Designing a minibinder against a nonstructural protein

The target is a nonstructural protein, and the sequence used here may cover only one domain of it. The binder is a helical miniprotein of 69 residues.

Target sequence: MIHYQFSIYDSKAGAYLPPFILPREEMAIRTFGDCINATDHQFSLHPEDYTLFRLGTWDDETARFTPEANGPHPVGNGVEFIRHQSPDYDHAAETSQDPKLETFSHEPSVLTSATGSNSTE

Starting binder: SRSERELRELARRVLRRLREKYPAFRSGKGGKSPKTAEIIRRAILEEAPDMSEEEAERFLRRFFAGYLQ

In silico complex, binder last:
Amino acid sequence: MIHYQFSIYDSKAGAYLPPFILPREEMAIRTFGDCINATDHQFSLHPEDYTLFRLGTWDDETARFTPEANGPHPVGNGVEFIRHQSPDYDHAAETSQDPKLETFSHEPSVLTSATGSNSTE
Amino acid sequence: SRSERELRELARRVLRRLREKYPAFRSGKGGKSPKTAEIIRRAILEEAPDMSEEEAERFLRRFFAGYLQ
């Protein structure tokens, strides 16, 4: 089965964060978007500093990684993933109405936690 | 003197313009070609013609650094 490898470029650090692999790009987009819109995630504080990249494919039958033909492909910058700028947007039972995919996935630590929460300007 | 909200909205407008008018940008095939920064700078000034060159360069470096990698 083919998987996709991703990374997030941190423009302040001048570096790509540790890469991660997911079965589909839509999963990376959703998880990165959740980080951008979280209240305590470092991506949500400065979304413009973080750009989601697709790096290539990984074949779990051969362990072969095939990079993108034109180098890392920019999927989108964090500002494109901001969902709502009003605090009262869809406030009713917000936690119970998430239409998440039922499929499980391995969420990389870079997407699931606010490491370096004291990283300030 | 745009607010942070206005700057982020401007960045979204510039990205939309880039994807609509520049097929290589839309597909990501340009990679980090020298023309990528020129195209982005042009799109910034088309969306915000009141920006000085210095302001546009700071905006480019802040919001489009990832696209120059």
């Amino acid at each position: 089965m083919i998987h996709y490898q991703f990374s997030i470029y941190d423009s302040k650090a001048g570096a790509y964060l540790p890469p991660f692999i997911l079965p589909r790009e839509e999963m990376a987009i959703r998880t990165f978007g959740d980080c951008i819109n979280a209240t305590d995630h470092q991506f949500s504080l400065h979304p413009e500093d973080y750009t989601l990249f697709r790096l290539g494919t990984w074949d779990d039958e051969t362990a072969r990684f095939t990079p993108e033909a034109n180098g890392p492909h920019p999927v989108g910058n964090g500002v494109e993933f901001i969902r709502h700028q009003s605090p009262d947007y869809d406030h009713a039972a917000e936690t119970s109405q998430d239409p998440k995919l039922e499929t499980f996935s391995h969420e990389p630590s870079v997407l699931t936690s606010a490491t370096g929460s004291n990283s300030t300007e | 003197s745009r607010s942070e909200r206005e700057l982020r909205e401007l960045a979204r407008r510039v990205l939309r313009r880039l994807r609509e008018k520049y097929p290589a940008f839309r597909s990501g095939k340009g990679g980090k070609s020298p023309k990528t920064a020129e195209i982005i700078r042009r799109a910034i000034l088309e969306e915000a013609p009141d920006m000085s060159e210095e302001e546009a360069e700071r905006f480019l470096r802040r919001f489009f650094a990832g696209y120059l990698q």

The site on the target combines strand residues, including Y9, Y16, T51, F53 and the stretch from H73 to N77, with helical residues such as P47, E48, V79 and E80, and loop residues such as S11, N70 and I82. All structures and binding effects described here come from computation, and none has been measured in an experiment.

Each variant is made from the incumbent, the best design so far, and compared with it. Replacements are always in the binder, and the residues they touch belong to the target.

Variant 1. R5 in the binder's first helix only grazes target Q85, and K32 in a loop has no steady contact. What follows from R5→E/K32→H? Prediction: The variant scores far below the starting design and has no reliable bound pose. The old contacts do not explain this, though losing positive charge may matter beside a site containing acidic E48 and E80.

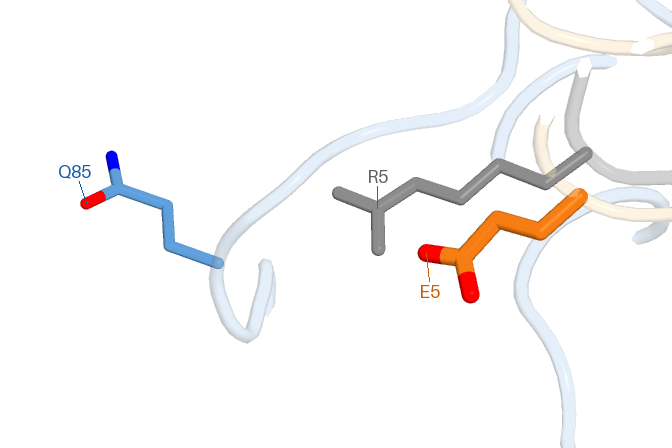
R5→E near target Q85, with the old side chain in gray, the new one in orange and the target in blue. In every panel, a dashed line is a polar contact in that particular model; the discussion ignores those that don't recur across predictions.

Variant 2. R5 brushes Q85, loop residue G31 has no steady partner, and the terminal Q69 packs against and hydrogen-bonds to target Y9. How does R5→L/G31→Q/Q69→Y fare? Prediction: It is a much poorer predicted binder, and the model cannot place it with confidence. Tyrosine may be unable to reproduce glutamine's bond to Y9, or the loop may need glycine's flexibility.

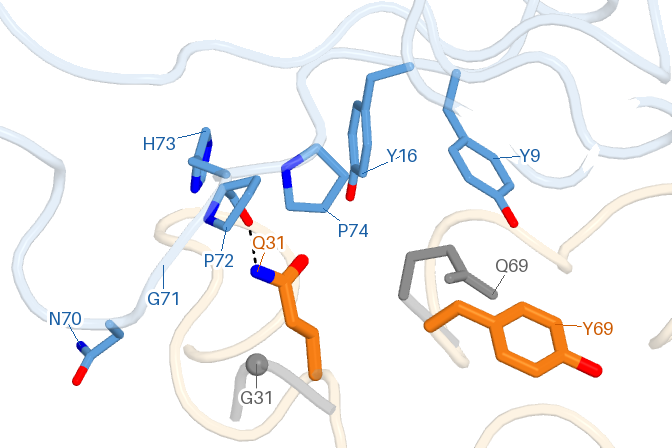
Q69→Y and G31→Q, with target Y9, Y16 and N70 to P74.

Variant 3. In the binder's fourth helix, R62 packs against target E48 and forms a salt bridge with it, while F63 rests on E48 and V79. What does R62→M/F63→R do? Prediction: The result falls far below the incumbent, with no dependable pose. Methionine cannot form the salt bridge, and arginine brings a charge up against nonpolar V79, so either could be responsible.

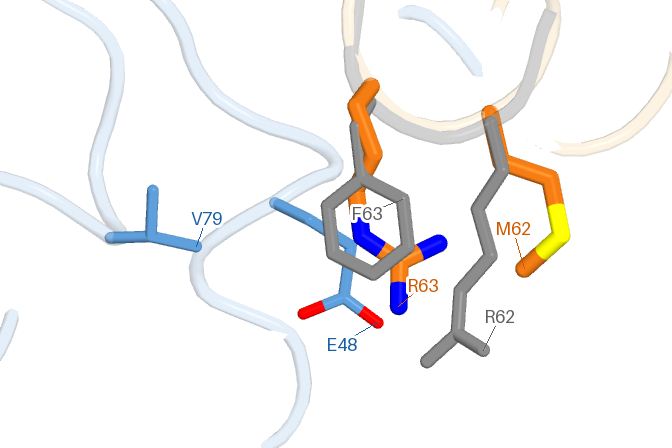
R62→M and F63→R, with target E48 and V79.

Variant 4. R19 in the first helix forms a salt bridge with target E80, G31 has no steady contact, and F63 lies against E48 and V79. Where does R19→Y/G31→N/F63→W land? Prediction: It scores far below the incumbent, and its placement is uncertain. E80 loses a charged partner, and tryptophan, although aromatic, may be too bulky for the space phenylalanine fills.

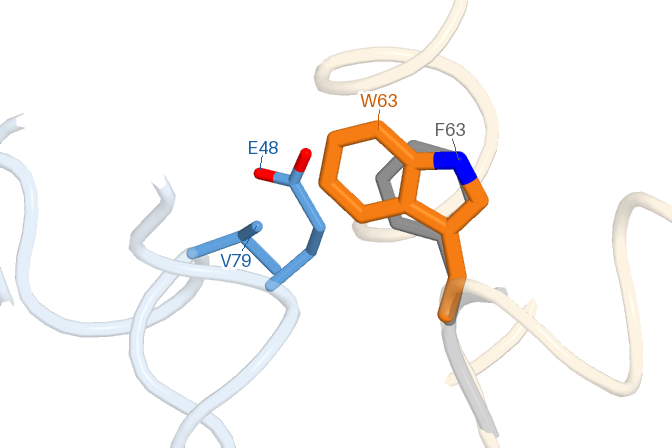
F63→W beside target E48 and V79.

Variant 5. R12, midway along the first helix, packs on target V79 and hydrogen-bonds to its backbone, and F63 touches the same valine. What is the effect of R12→P/F63→L? Prediction: Predicted binding is much poorer, and no convincing complex emerges. Proline lacks arginine's hydrogen-bond donors and tends to break helices, while leucine offers less packing surface than phenylalanine.

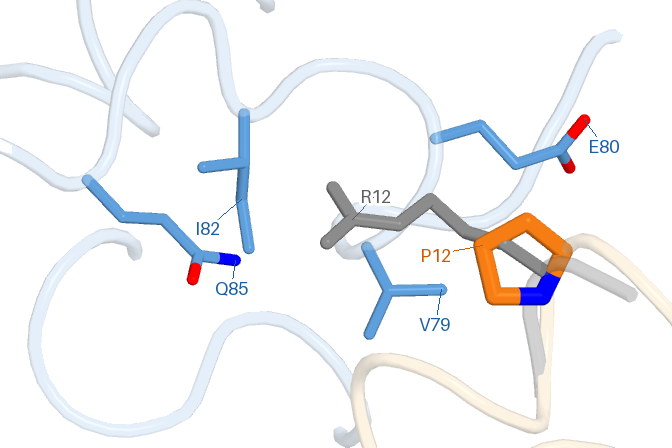
R12→P with target V79, E80, I82 and Q85.

Variant 6. R26 in the binder's second helix has no steady contact, and G28 in the following loop lightly touches target N70 and H73. How does R26→M/G28→P compare? Prediction: It scores above the starting design and becomes the incumbent. M26 grazes H73, P74 and V75, and the backbone of P28 hydrogen-bonds to N70. Meanwhile the R12 bond to V79, the backbone bond from binder S27 to H73 and the packing of binder K29 on N70 disappear. Given those losses, contacts alone do not explain the gain; a stiffer loop or a nonpolar side chain near P74 and V75 may help.

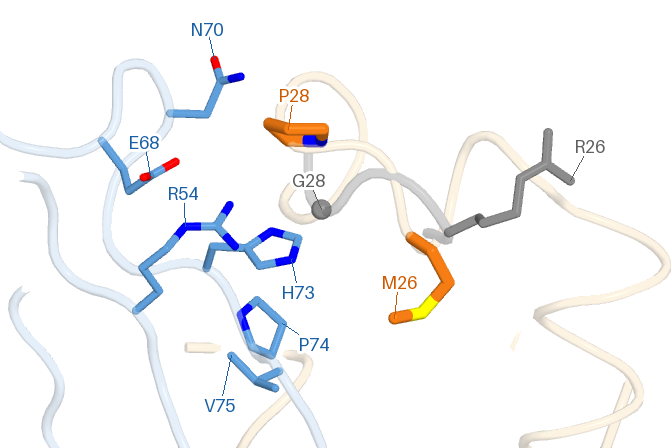
R26→M and G28→P, with target N70, H73, P74 and V75.

Variant 7. R12 and F63 both pack on target V79 in the incumbent, and F63 also meets E48. What happens with R12→I/F63→R? Prediction: This is a far poorer predicted binder, without a trustworthy pose. Isoleucine suits valine chemically but has a shorter reach than arginine, and R63 again puts a charge where a nonpolar ring sat.

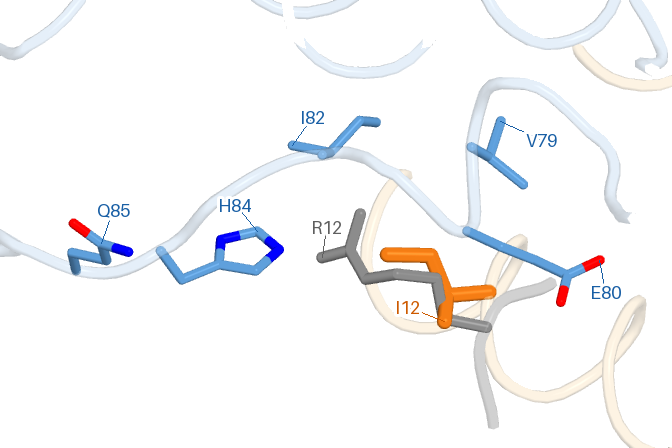
R12→I with target V79, E80 and I82.

Variant 8. K32 has no lasting contact with the target, whereas F63 sits on E48 and V79. How does K32→E/F63→L turn out? Prediction: It ranks far below the incumbent and finds no reliable pose. Losing the ring is the more direct explanation, but the charge reversal could also hurt near an acidic site.

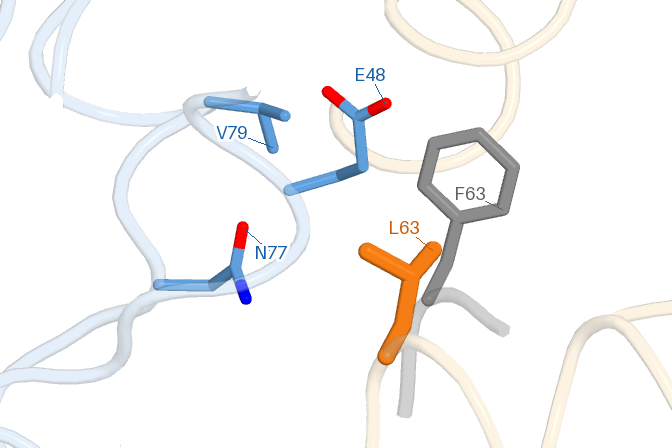
F63→L with target E48, N77 and V79.

Variant 9. L15 in the first helix packs on target E80, S27 in the second helix just reaches H73, and the P28 backbone bonds to N70. What comes of L15→F/S27→D/P28→G? Prediction: The variant scores far above the incumbent and takes its place, carrying M26 forward and restoring the original G28. F15 spreads across N77, V79 and E80, D27 packs on H73 and bonds to it through the backbone, and G28 brushes P74. R12 regains its bond to V79, although binder R8 loses its packing on V79 and binder Y67 loses its packing on G76 and its bond to N77. The broader ring and the renewed hold on H73 probably both help, but their shares cannot be separated.

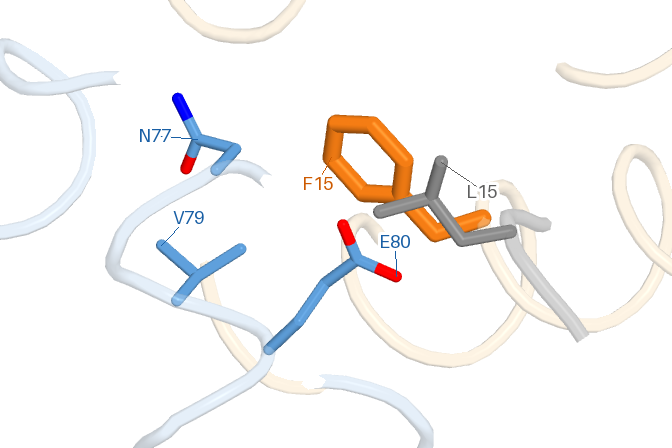
L15→F against target N77, V79 and E80.

Variant 10. F15 covers target N77, V79 and E80, while R19 pairs with E80 and hydrogen-bonds to the V75 backbone. What does F15→N/R19→F yield? Prediction: A much poorer predicted binder results, with no confident placement. Asparagine is small and polar for this packing role, and phenylalanine at 19 can make neither of arginine's polar interactions.

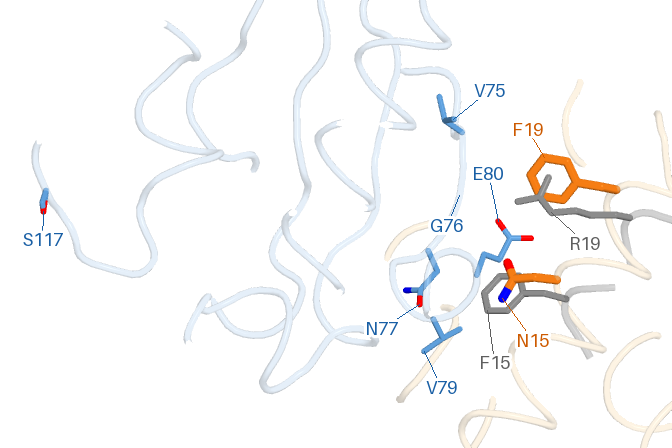
F15→N and R19→F, with target V75, N77, V79 and E80.

Variant 11. R12 packs on target V79 and bonds to the backbones of V79 and I82, F15 lies over N77, V79 and E80, and D27 holds H73. How does R12→E/F15→L/D27→S perform? Prediction: It drops far below the incumbent, and the pose becomes unreliable. L15 and S27 were compatible with a bound pose in the starting design, which casts suspicion on E12. Glutamate cannot donate hydrogen bonds to backbone carbonyls and may be repelled by E80.

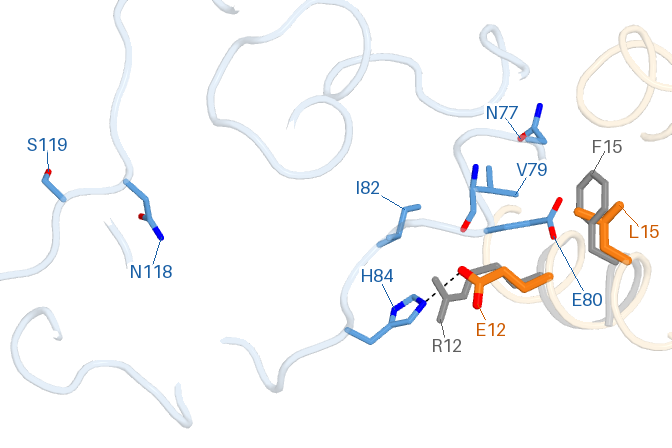
R12→E and F15→L, with target N77, V79, E80 and I82.

Variant 12. R16 in the first helix has no steady partner, and A65 in the fourth barely reaches target Y9 and S11. What follows from R16→F/A65→P? Prediction: The model places it far below the incumbent and settles on no pose. Little direct contact is at stake, so the cause may be proline distorting the helix that carries R62 and F63.

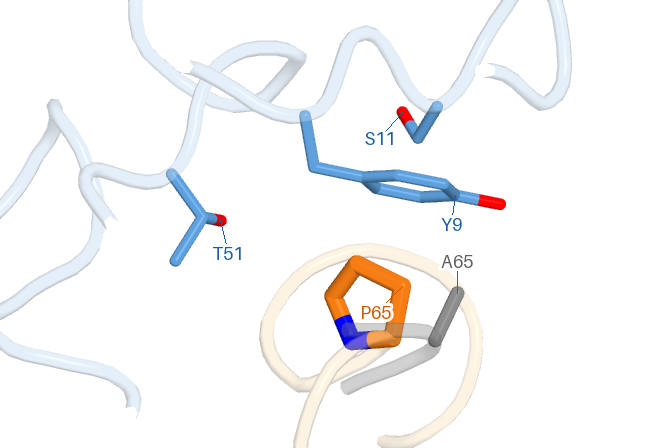
A65→P near target Y9, S11 and T51.

Variant 13. E4 in the first helix sits close to the like charge of target E48, G28 brushes P74, and G66 in the fourth helix grazes Y9, T51 and F53. What is the outcome of E4→L/G28→E/G66→F? Prediction: It scores far below the incumbent. F66 packs on F53, while L4 and E28 make no steady contact. The binder shifts, so that R8 and R12 pack on I82, R12 loses its bond to V79 and D27 lets go of H73. A ring in place of glycine may push the binder out of position, outweighing any relief of charge repulsion.

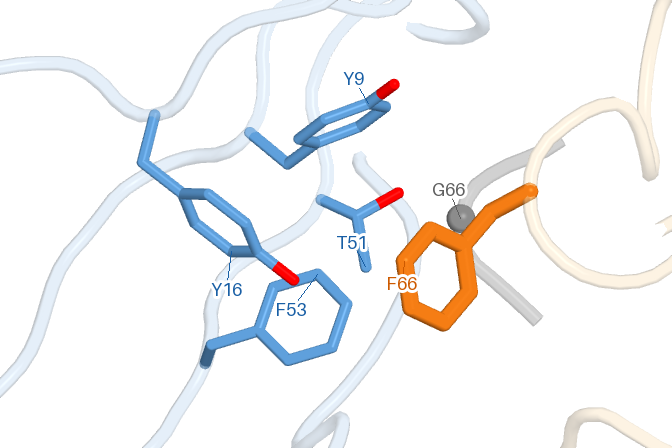
G66→F with target Y9, Y16, T51 and F53.

Variant 14. A11 in the first helix lightly touches target V79, and D27 packs on H73 and bonds to it through the backbone. How does A11→V/D27→P fare? Prediction: Modelled binding is far poorer, with no dependable pose. Proline has no backbone NH and restricts the chain's shape, which could disrupt the H73 contact. Branched valine may also crowd the first helix.

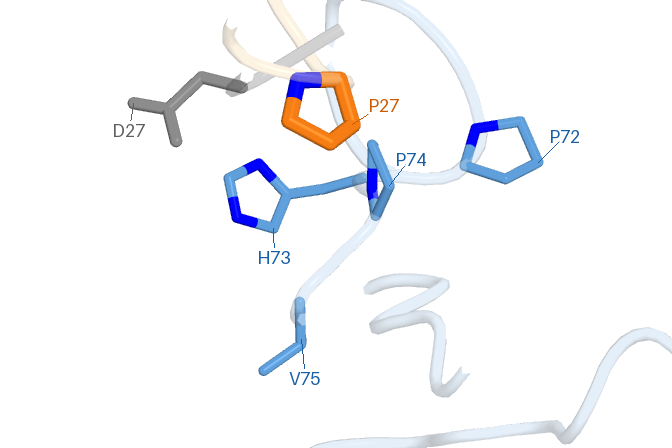
D27→P beside target P72, H73, P74 and V75.

Variant 15. R12 bonds to target V79 and I82, F63 packs on E48 and V79, and G66 skims Y9, T51 and F53. Where does R12→V/F63→V/G66→I rank? Prediction: It lands far below the incumbent and cannot be placed reliably. The valines probably fall short of the surfaces that the longer side chains reached, while isoleucine adds bulk where there may be little room.

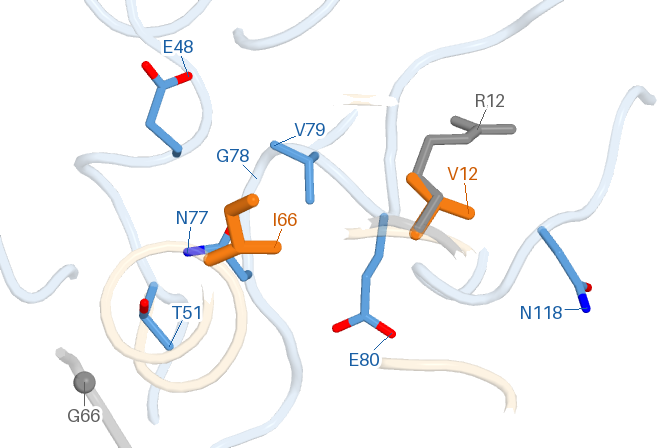
R12→V and G66→I, with target E48, T51, V79 and E80.

Variant 16. F15 packs on target N77, V79 and E80, A65 grazes Y9 and S11, and Y67 in the fourth helix rests on P74. What does F15→M/A65→R/Y67→F do? Prediction: It is a poorer predicted binder than the incumbent. Yet M15 keeps the same partners, R65 packs on S11, and F67 touches P74, G76 and N77. The contacts do not account for the decline, although flexible methionine may pack less snugly than a ring.

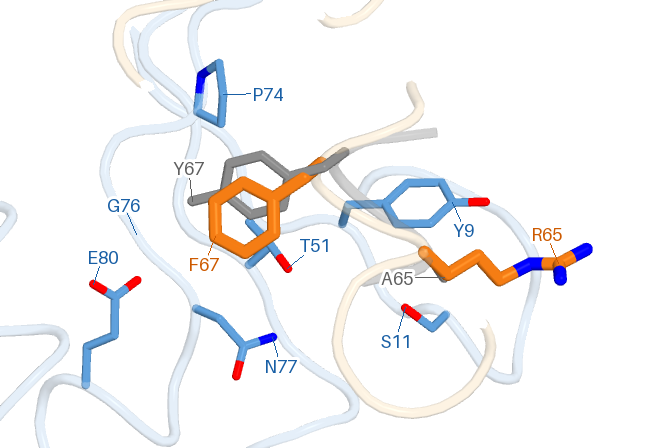
A65→R and Y67→F, with target Y9, S11, P74, G76 and N77.

Variant 17. R12 packs on target V79 and bonds to the V79 and I82 backbones, while R62 forms its salt bridge with E48. How does R12→T/R62→V compare? Prediction: The variant scores below the incumbent. T12 only grazes V79, and V62 only grazes E48. These short, uncharged side chains give up the hydrogen bonds and the salt bridge, which probably explains the drop.

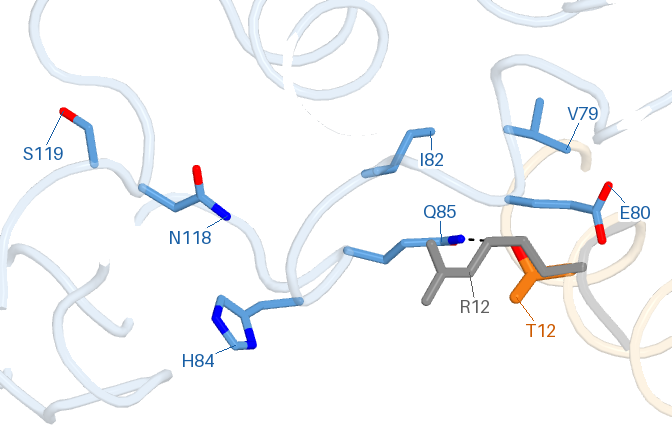
R12→T with target V79, E80 and I82.

Variant 18. E4 lies near target E48, R8 in the same helix packs on P47 and forms a salt bridge with E48, and F15 covers N77, V79 and E80. What results from E4→M/R8→V/F15→Y? Prediction: It scores about level with the incumbent, which stays in place. M4 packs on E48, V8 packs on V79, and Y15 keeps phenylalanine's partners. R12 gains packing on I82, while D27 loses its packing on H73. New nonpolar contact and the removal of a repulsion may offset the lost salt bridge.

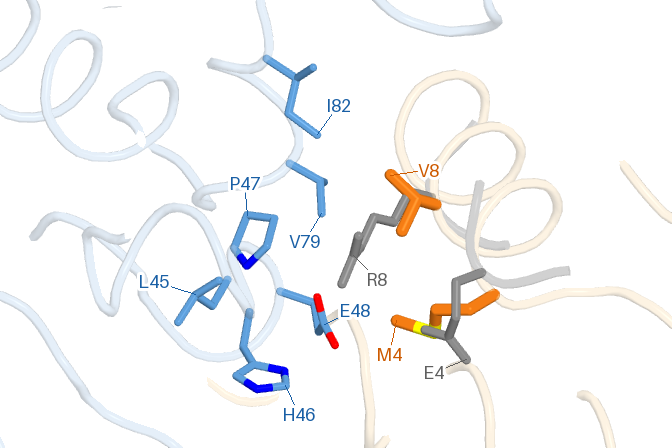
E4→M and R8→V, with target P47, E48, V79 and I82.

Variant 19. R16 has no steady contact, G28 brushes target P74, and A65 barely meets Y9 and S11. How does R16→K/G28→N/A65→P turn out? Prediction: It is a much poorer predicted binder. P65 packs on Y9 and F53, N28 grazes H73, and K16 remains without a steady partner. The pose shifts, adding packing of R8 on E48, R12 on I82 and R19 on E80, but breaking the R12 bond to V79 and the D27 contacts with H73. As in variant 12, proline may be distorting the fourth helix.

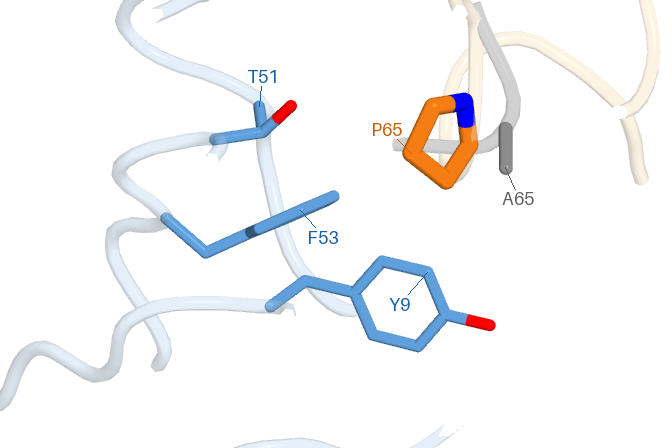
A65→P with target Y9, T51 and F53.

The best design overall is variant 9. It differs from the starting binder by L15→F/R26→M/S27→D, is a far better predicted binder, and has a confidently modelled interface.

Final sequence: SRSERELRELARRVFRRLREKYPAFMDGKGGKSPKTAEIIRRAILEEAPDMSEEEAERFLRRFFAGYLQ

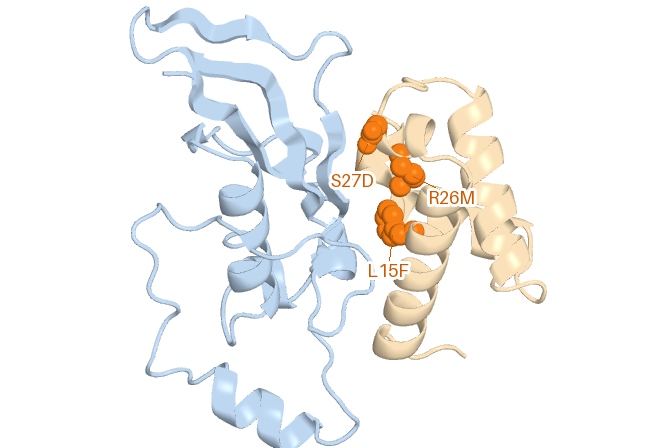
The final complex, with the target in pale blue, the binder in pale orange and the side chains that differ from the start as orange spheres.

What does this target want from a binder? The predictions favor broad packing around target V79, with an aromatic ring at binder position 15 (phenylalanine, or possibly tyrosine) and phenylalanine at 63. They favor long, positive side chains around that patch: R12 reaching the V79 and I82 backbones, R19 pairing with E80, and R62 pairing with E48. R8 also pairs with E48, but appears replaceable when E4 changes with it. At the edges, the best design has D27 against H73, Y67 on P74 and Q69 on Y9, along with methionine at 26.

The predictions disfavor proline at helical positions 12, 27 and 65, bulky side chains at 66, and trading away the arginines at 12, 19 and 62. Every variant that replaces F63 also scores far lower. Since all the replacements come in combination, these single-position preferences are inferences, and added contacts deserve caution when they come with a shift in the binder's pose.